# Minibinder design against a bacterial aldoketomutase

The target was a bacterial aldoketomutase (glyoxalase I), an enzyme that helps detoxify methylglyoxal. The site consisted mostly of loops, with several strand residues and a little helix.

Target sequence: MKYLHTMVRITNIEDSLRFYRDGLGLEEVRRSENEKGRYTLIFLRAPGDEGGEVELTYNWDPETYGGGRNFGHLAYRVKDIYALCAHLQGMGVTINRPPRDGHMAFVRSPDGISIELIQDGRLDPQEPWASMPNTGSW

Starting binder, 69 residues: GLFTREMLLEDAIMSFEMGMSPAEYEEYVSDPEYQATLRKHMDGFDEFSKSLIERLRNGDFDEYYRRNQ

Backbone model:
């Protein structure tokens, strides 16, 4: 058995690529369109990873997607969580759960998909992150 | 210390609302490197973390996890 990918639906290709590719640093590995089915598929993977793709499904006819109770989050191990969170914040991404302890953070995609970021190795707590408030729906 | 009990509870609750389960959070806070880091920056961390794990197992935070749907 081999894991291939997890699929999530998106409402805007440019917004999603700005988040997943430019923000998180994932690489586009393939793309296809199906005119009869009226959708575009885009597959992304972390640099140097040999598996663990995320499939972005764009349906050409506009839809609204809800999260539901069942789906949790995607998770990525990252080389420098402080540098990544600073980059994301500079792009206008809200850091919903900042890396106060230097180890873990949460952000959301443009379509509300929860993304967990886990630091590879250990970093000491550091400002401004250690004092940064959580920002989310309550 | 750098961290208070209230800050760490807030971090836990936010993690549940972002989709982390109470069982997944128990694994996260039980990590020896997490424990070592927080012990350095919070007085009474060992008592807090033991209490937090007991509350996670008791379902005290399940509503935060379920509500974020």
């Amino acid at each position: 058995m081999k894991y291939l990918h997890t699929m999530v639906r998106i409402t805007n290709i440019e917004d999603s690529l700005r988040f997943y590719r430019d923000g998180l640093g994932l690489e586009e590995v393939r793309r296809s369109e199906n005119e009869k089915g009226r959708y575009t598929l885009i597959f992304l993977r972390a640099p140097g990873d040999e598996g663990g793709e995320v499939e972005l499904t764009y349906n050409w006819d506009p839809e609204t997607y809800g999260g539901g109770r069942n789906f949790g989050h995607l998770a990525y191990r990252v080389k420098d969580i402080y540098a990544l969170c600073a980059h994301l914040q500079g792009m206008g991404v809200t850091i919903n759960r900042p890396p106060r302890d230097g180890h873990m953070a949460f952000v959301r995609s443009p379509d509300g998909i929860s993304i967990e970021l886990i630091q590879d190795g250990r970093l000491d707590p550091q400002e401004p992150w250690a004092s940064m408030p959580n920002t989310g729906s309550w | 210390g750098l961290f208070t009990r209230e800050m760490l509870l807030e971090d836990a609750i936010m993690s549940f609302e972002m989709g982390m389960s109470p069982a997944e959070y128990e694994e996260y806070v039980s990590d020896p490197e997490y424990q070592a880091t927080l012990r350095k920056h919070m007085d009474g961390f060992d008592e807090f973390s033991k209490s937090l794990i007991e509350r996670l197992r008791n379902g005290d935070f399940d509503e935060y996890y379920r509500r974020n749907q």

All structures and binding effects here were computed, not measured. Each step changed the binder and was compared with the working design, the best up to that point. Target residues are labelled as such; all others are the binder's.

## 1. E24Q+Y34F

For binding to the target, E24Q+Y34F was predicted to be detrimental. E24 had hydrogen-bonded to target H73, and Y34 had rested against target D101. The changes removed a charge and a hydroxyl, respectively. No reliable pose emerged, and the starting binder remained the working design.

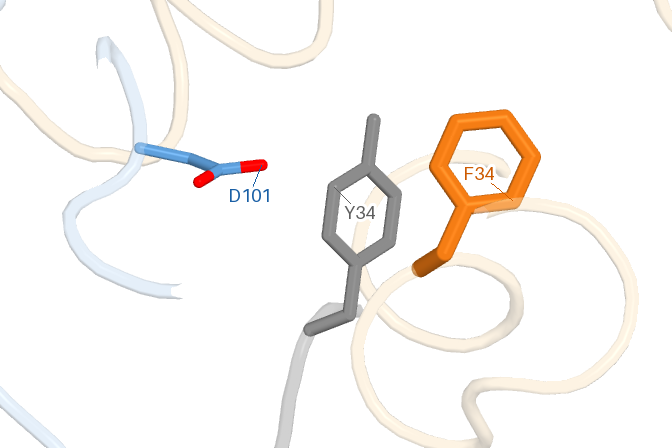
Y34F overlaid on the earlier pose near target D101, with the old side chain gray, the new one orange and target residues blue. Throughout, dashed lines are the polar contacts of just the one model drawn; the text follows the consensus of the predictions, so the two can differ.

## 2. M14I+Y28E

The bottom line on M14I+Y28E was poorer predicted binding. M14 had lain against target N96, R97 and N134, while Y28 hydrogen-bonded to target D101 and covered target H103 and M104. Glutamate may have been repelled by that aspartate, though the variant's placement was too uncertain to tell. It was dropped.

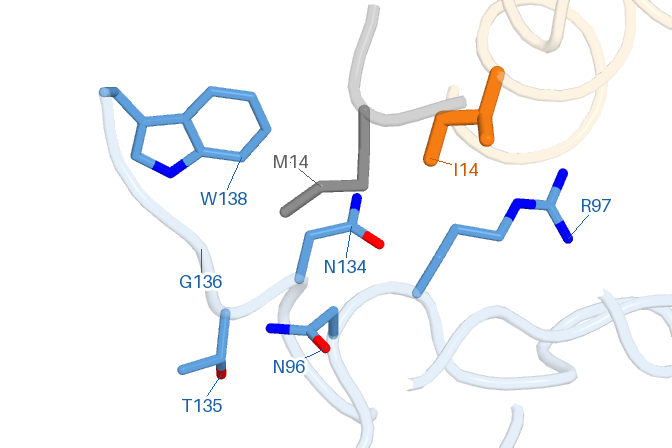
M14I overlaid on the earlier pose near target N96, R97 and N134.

## 3. F3L+I13H+L38M

With F3L+I13H+L38M in the binder, predicted affinity rose. L3 kept contact with target P125 but lost target R100. H13 met target W138, whereas isoleucine had made no steady contact, and M38 settled against target D101, which leucine had only grazed. H41 also gained a hydrogen bond to target D124. The added contacts may explain the gain, and all three changes were kept.

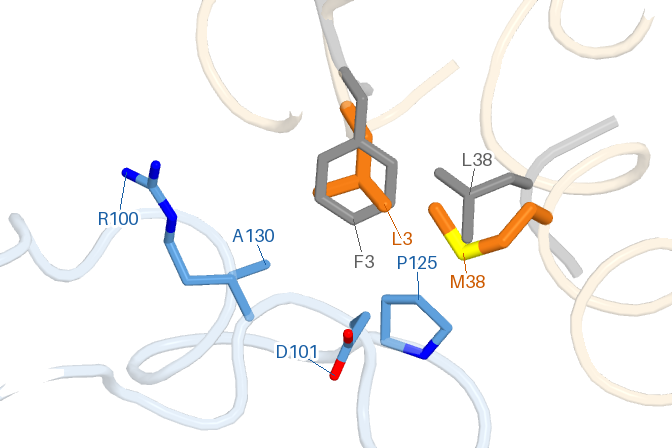
F3L and L38M with target R100, D101, P125 and A130.

## 4. M7Q+H13N+S15Q+Y28L

M7Q+H13N+S15Q+Y28L gave a much looser predicted binder than the working design. M7 had leaned on target R100, H13 on target W138, and S15 had hydrogen-bonded to target R97. Leucine at 28 could not supply tyrosine's hydrogen bond to target D101. With no dependable pose, the loss could not be apportioned, and the set was discarded.

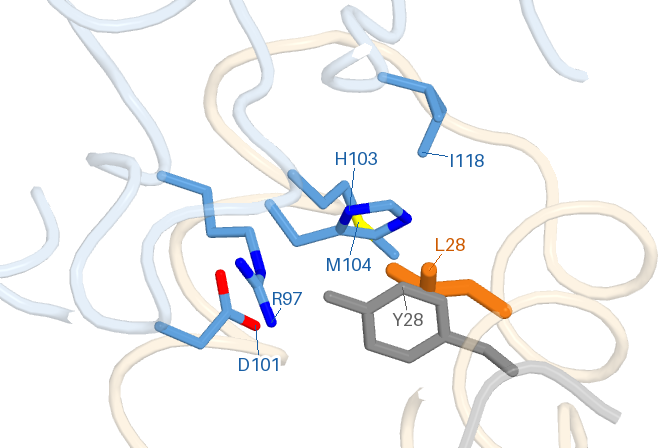
Y28L overlaid on the earlier pose near target D101, H103 and M104.

## 5. S15Y+M18H

S15Y+M18H sharply lowered predicted affinity. M18 had nestled among target N96, F106, V107 and R108, a partly nonpolar patch that plausibly suits a flexible methionine better than a polar ring. Tyrosine was also far bulkier than the serine beside target R97. The complex was poorly defined, and neither change was kept.

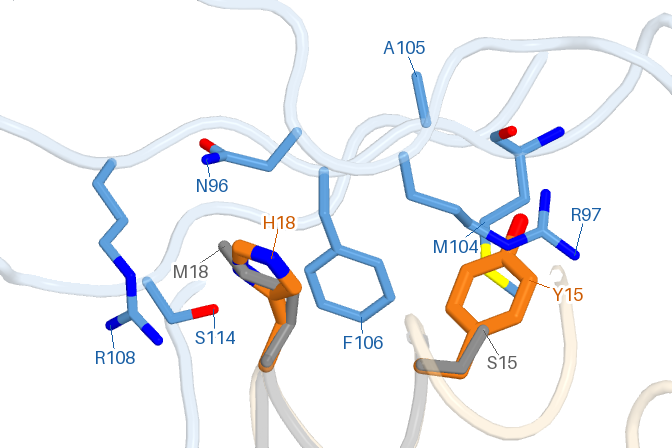
M18H and S15Y overlaid on the earlier pose near target N96, R97, F106 and R108.

## 6. E17K+E24Q+K40Y

For binding, E17K+E24Q+K40Y was predicted to be strongly detrimental. E17 had made a backbone hydrogen bond with target R108, E24 by then only brushed target H73, and K40 formed a salt bridge with target D124. Adding positive charge near an arginine and removing the bridge may both have hurt. The variant had no trustworthy pose and was set aside.

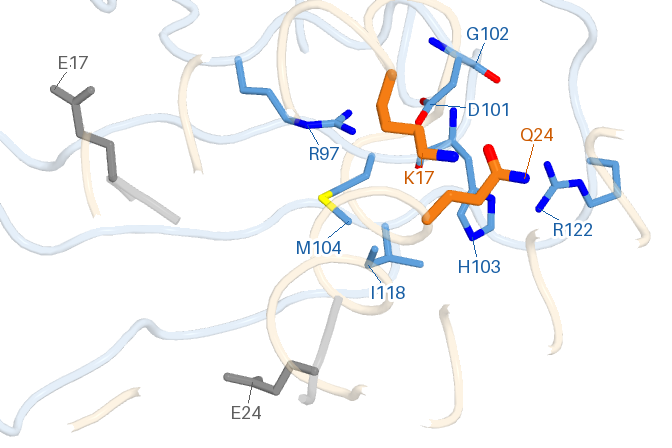
E17K and E24Q overlaid on the earlier pose, with target R97, D101, H103 and M104.

## 7. D11A+Y28R+Q69E

The verdict on D11A+Y28R+Q69E was much poorer predicted binding. D11 had formed a salt bridge with target R100 and a hydrogen bond with target N134, neither possible for an alanine side chain. The ring of Y28 was also lost, and Q69 had touched target R69. The new contacts could not be established, and the working design stood.

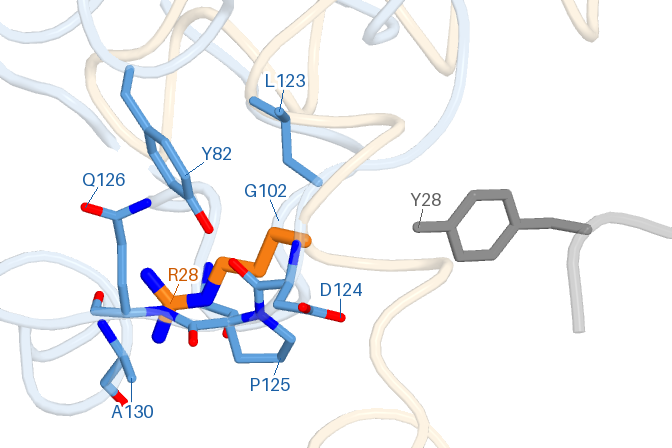
Y28R overlaid on the earlier pose, with target R100, L123, D124 and P125.

## 8. Y34S+R66Y

When Y34S+R66Y went in, predicted affinity fell steeply. Serine removed the ring lying against target D101. R66 had contacted target R69 despite their like charges, and any relief from removing that repulsion did not rescue the pair. The binder could not be placed reliably, and both changes were dropped.

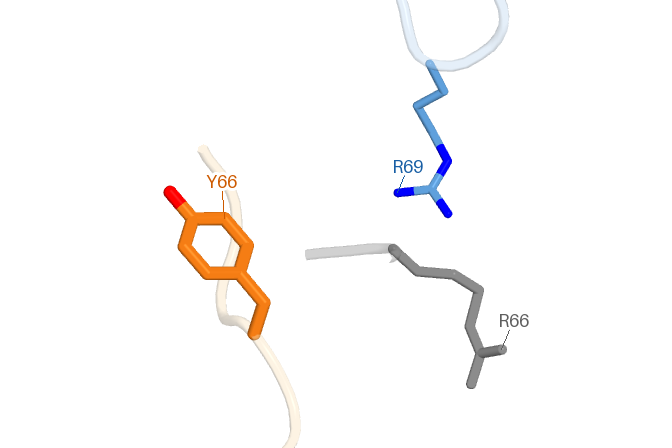
R66Y overlaid on the earlier pose beside target R69.

## 9. F16L+M20I+Y34H+Y64E

F16L+M20I+Y34H+Y64E produced a tighter predicted binder than the working design. I20 stayed on target F106 but gave up target M104, while H34 preserved the contact with target D101. Given steps 1 and 8, a ring with a polar group may suit position 34. Position 16 made no steady contact before or after, and 64 remained marginal. L2 and L3 gained target E127 and A130, respectively, but contacts were lost elsewhere, leaving no clear explanation. All four changes were carried forward.

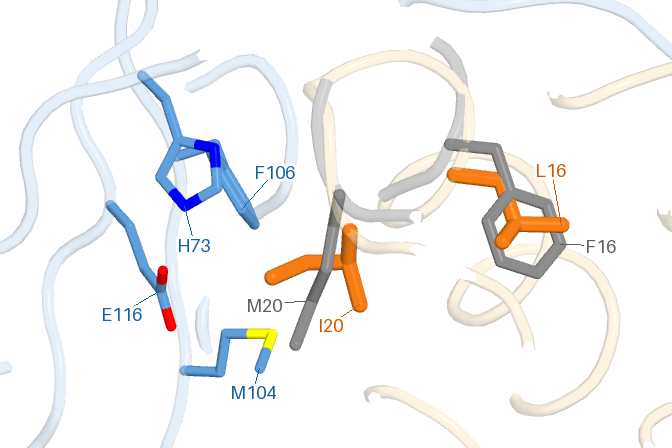
M20I and F16L with target H73, M104, F106 and E116.

## 10. H13W+S15E

H13W+S15E greatly reduced predicted affinity. H13 had sat against target W138, and S15 had hydrogen-bonded to target R97. Glutamate can pair with arginine, but both replacements were larger, so crowding was a possible cause. No credible pose was available to check this, and the pair was rejected.

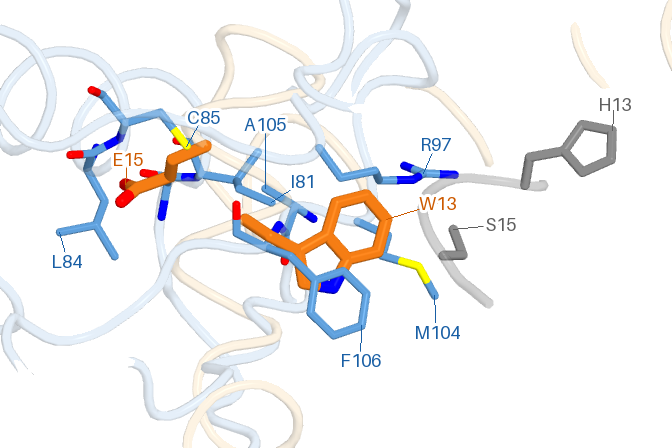
H13W and S15E overlaid on the earlier pose, with target R97, M104 and F106.

## 11. R5P+T37V

For binding, R5P+T37V was predicted to be beneficial. T37 had only skimmed target residues 122 to 125, whereas V37 packed against target R122, perhaps because a methyl suits arginine's aliphatic stem better than a hydroxyl does. Position 5 had no steady contact either way, though proline can favor the start of a helix. Both changes joined the working design.

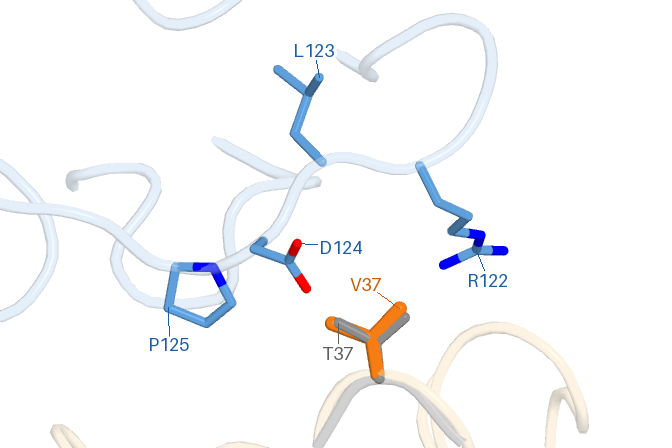
T37V with target R122, L123, D124 and P125.

## 12. E10R+I20L+K40A

The result of E10R+I20L+K40A was far poorer predicted binding. E10 and K40 had formed salt bridges with target R100 and D124, respectively. Reversing one charge and deleting the other probably cost more than reshaping I20 against target F106, but the uncertain pose left this open. The changes were discarded.

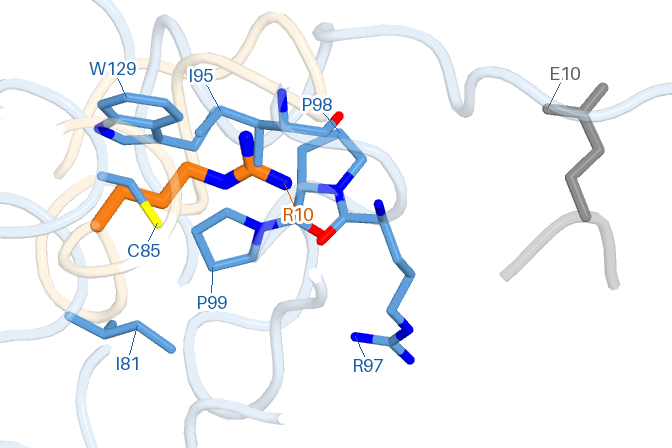
E10R overlaid on the earlier pose, with target R97, P98, P99 and W129.

## 13. M14S+G19Q+M38N

With M14S+G19Q+M38N, predicted affinity dropped heavily. M14 had spanned target N96, R97, N134, G136 and W138, and M38 had lain against target D101. Shorter polar residues probably could not fill those spaces. Loop residue G19 had scarcely reached target H73. No convincing complex formed, and the working design was unchanged.

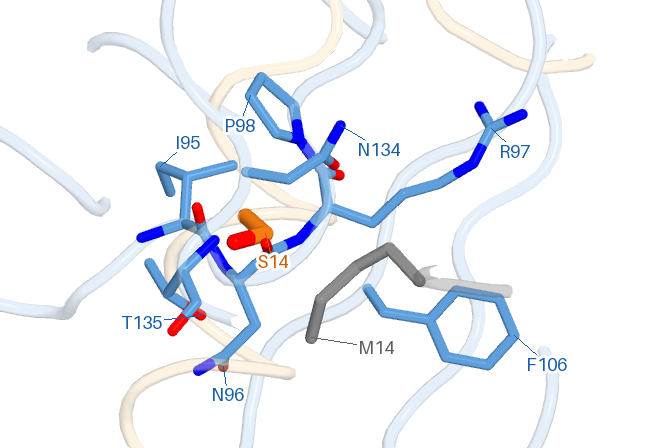
M14S overlaid on the earlier pose near target N96, R97 and N134.

## 14. S15Q+D31H

S15Q+D31H made a much looser predicted binder than the working design. The changes replaced the serine bonded to target R97 and the aspartate salt-bridged to target R122. As in steps 4, 5 and 10, a larger residue at 15 accompanied an unreliable pose, suggesting limited room. Neither change was retained.

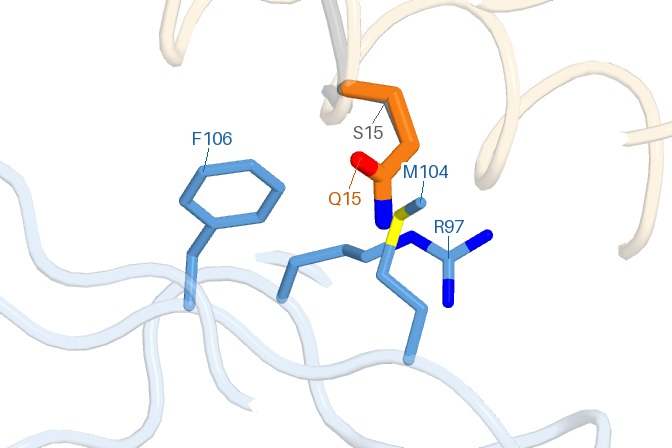
S15Q overlaid on the earlier pose near target R97, M104 and F106.

## 15. D11M+M18E+V37A+E64K

D11M+M18E+V37A+E64K lowered predicted affinity by a wide margin. Position 11 lost the charge that paired with target R100, while 18 brought a charge to the nonpolar ring of target F106, both plausible penalties. Alanine offered target R122 less surface than valine, and E64 had hardly met target W138. The pose was indeterminate, and the set was dropped.

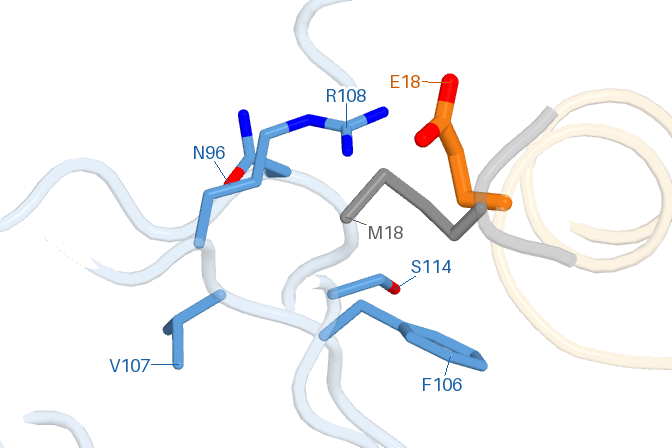
M18E overlaid on the earlier pose near target N96, F106, R108 and S114.

## 16. M42V+D43K

For binding, M42V+D43K was predicted to be beneficial. Neither loop position made steady contact with the target before or after. Elsewhere, L2 gained target Q126, and L3 regained target R100 and A130. Any effect was presumably indirect, perhaps through loop shape or overall charge. Both changes were kept.

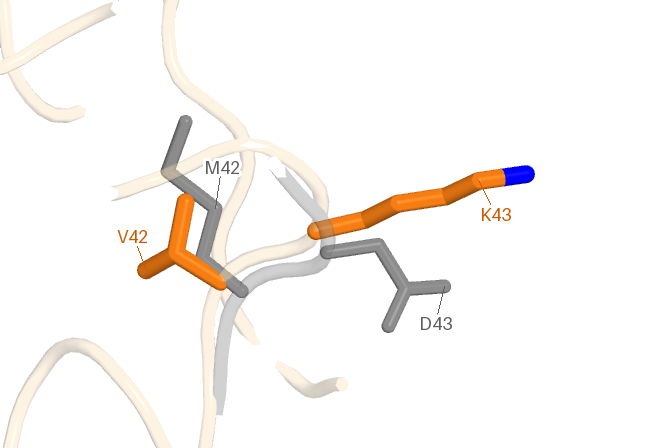
M42V and D43K, with no target residue close enough to be drawn.

## 17. E17H+Y28R

The bottom line on E17H+Y28R was much poorer predicted binding. E17 had hydrogen-bonded to the backbone of target S137, whereas H17 only grazed target R108. R28 kept target M104 and formed a salt bridge with target E116, but lost target D101 and H103. E24 also ended up near the like-charged target E116. The new bridge apparently could not offset these costs, and the pair was rejected.

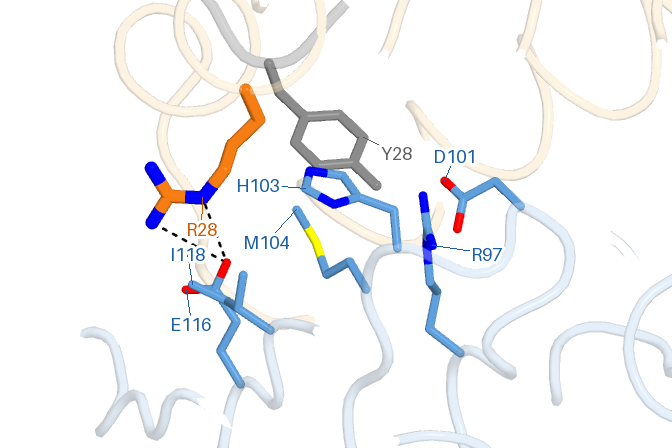
Y28R with target D101, H103, M104 and E116.

## The final design

The best design came from step 16 and carried F3L+R5P+I13H+F16L+M20I+Y34H+T37V+L38M+M42V+D43K+Y64E. It was predicted to bind far better than the starting binder, with a confidently modelled interface.

Final sequence: GLLTPEMLLEDAHMSLEMGISPAEYEEYVSDPEHQAVMRKHVKGFDEFSKSLIERLRNGDFDEEYRRNQ

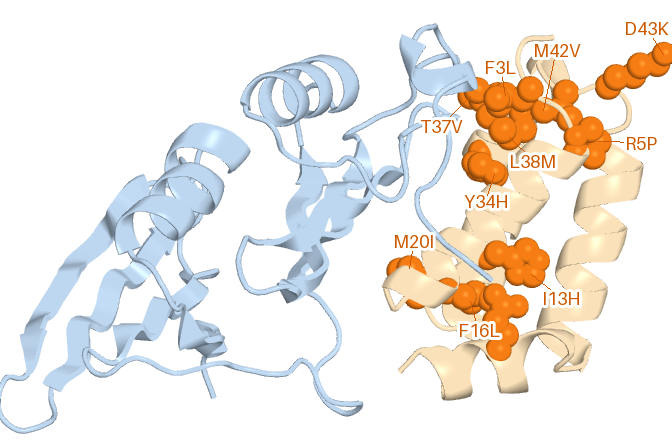
The final complex, with the target pale blue, the binder pale orange and side chains that differ from the start as orange spheres.

## What this target wants

Every step combined changes, so preferences at single positions remain inferences. The predictions favored a first helix with acidic E10 and D11 facing target R100, H13 against target W138, and a small hydrogen-bonding S15 at target R97. They also favored long, flexible methionines at 14, between target R97 and W138, and at 18, against target F106, with E17 reaching the target S137 backbone.

Beyond that helix, they favored nonpolar I20 on target F106, Y28 bonded to target D101 and covering target M104, and a polar ring at 34 with M38 beside that same aspartate. Acidic D31 and nonpolar V37 met target R122, while L2, L3 and H41 gathered around target P125.

The predictions argued against enlarging S15, replacing M14, M18 or Y28, and removing or reversing the charges at 10, 11, 17, 31 and 40.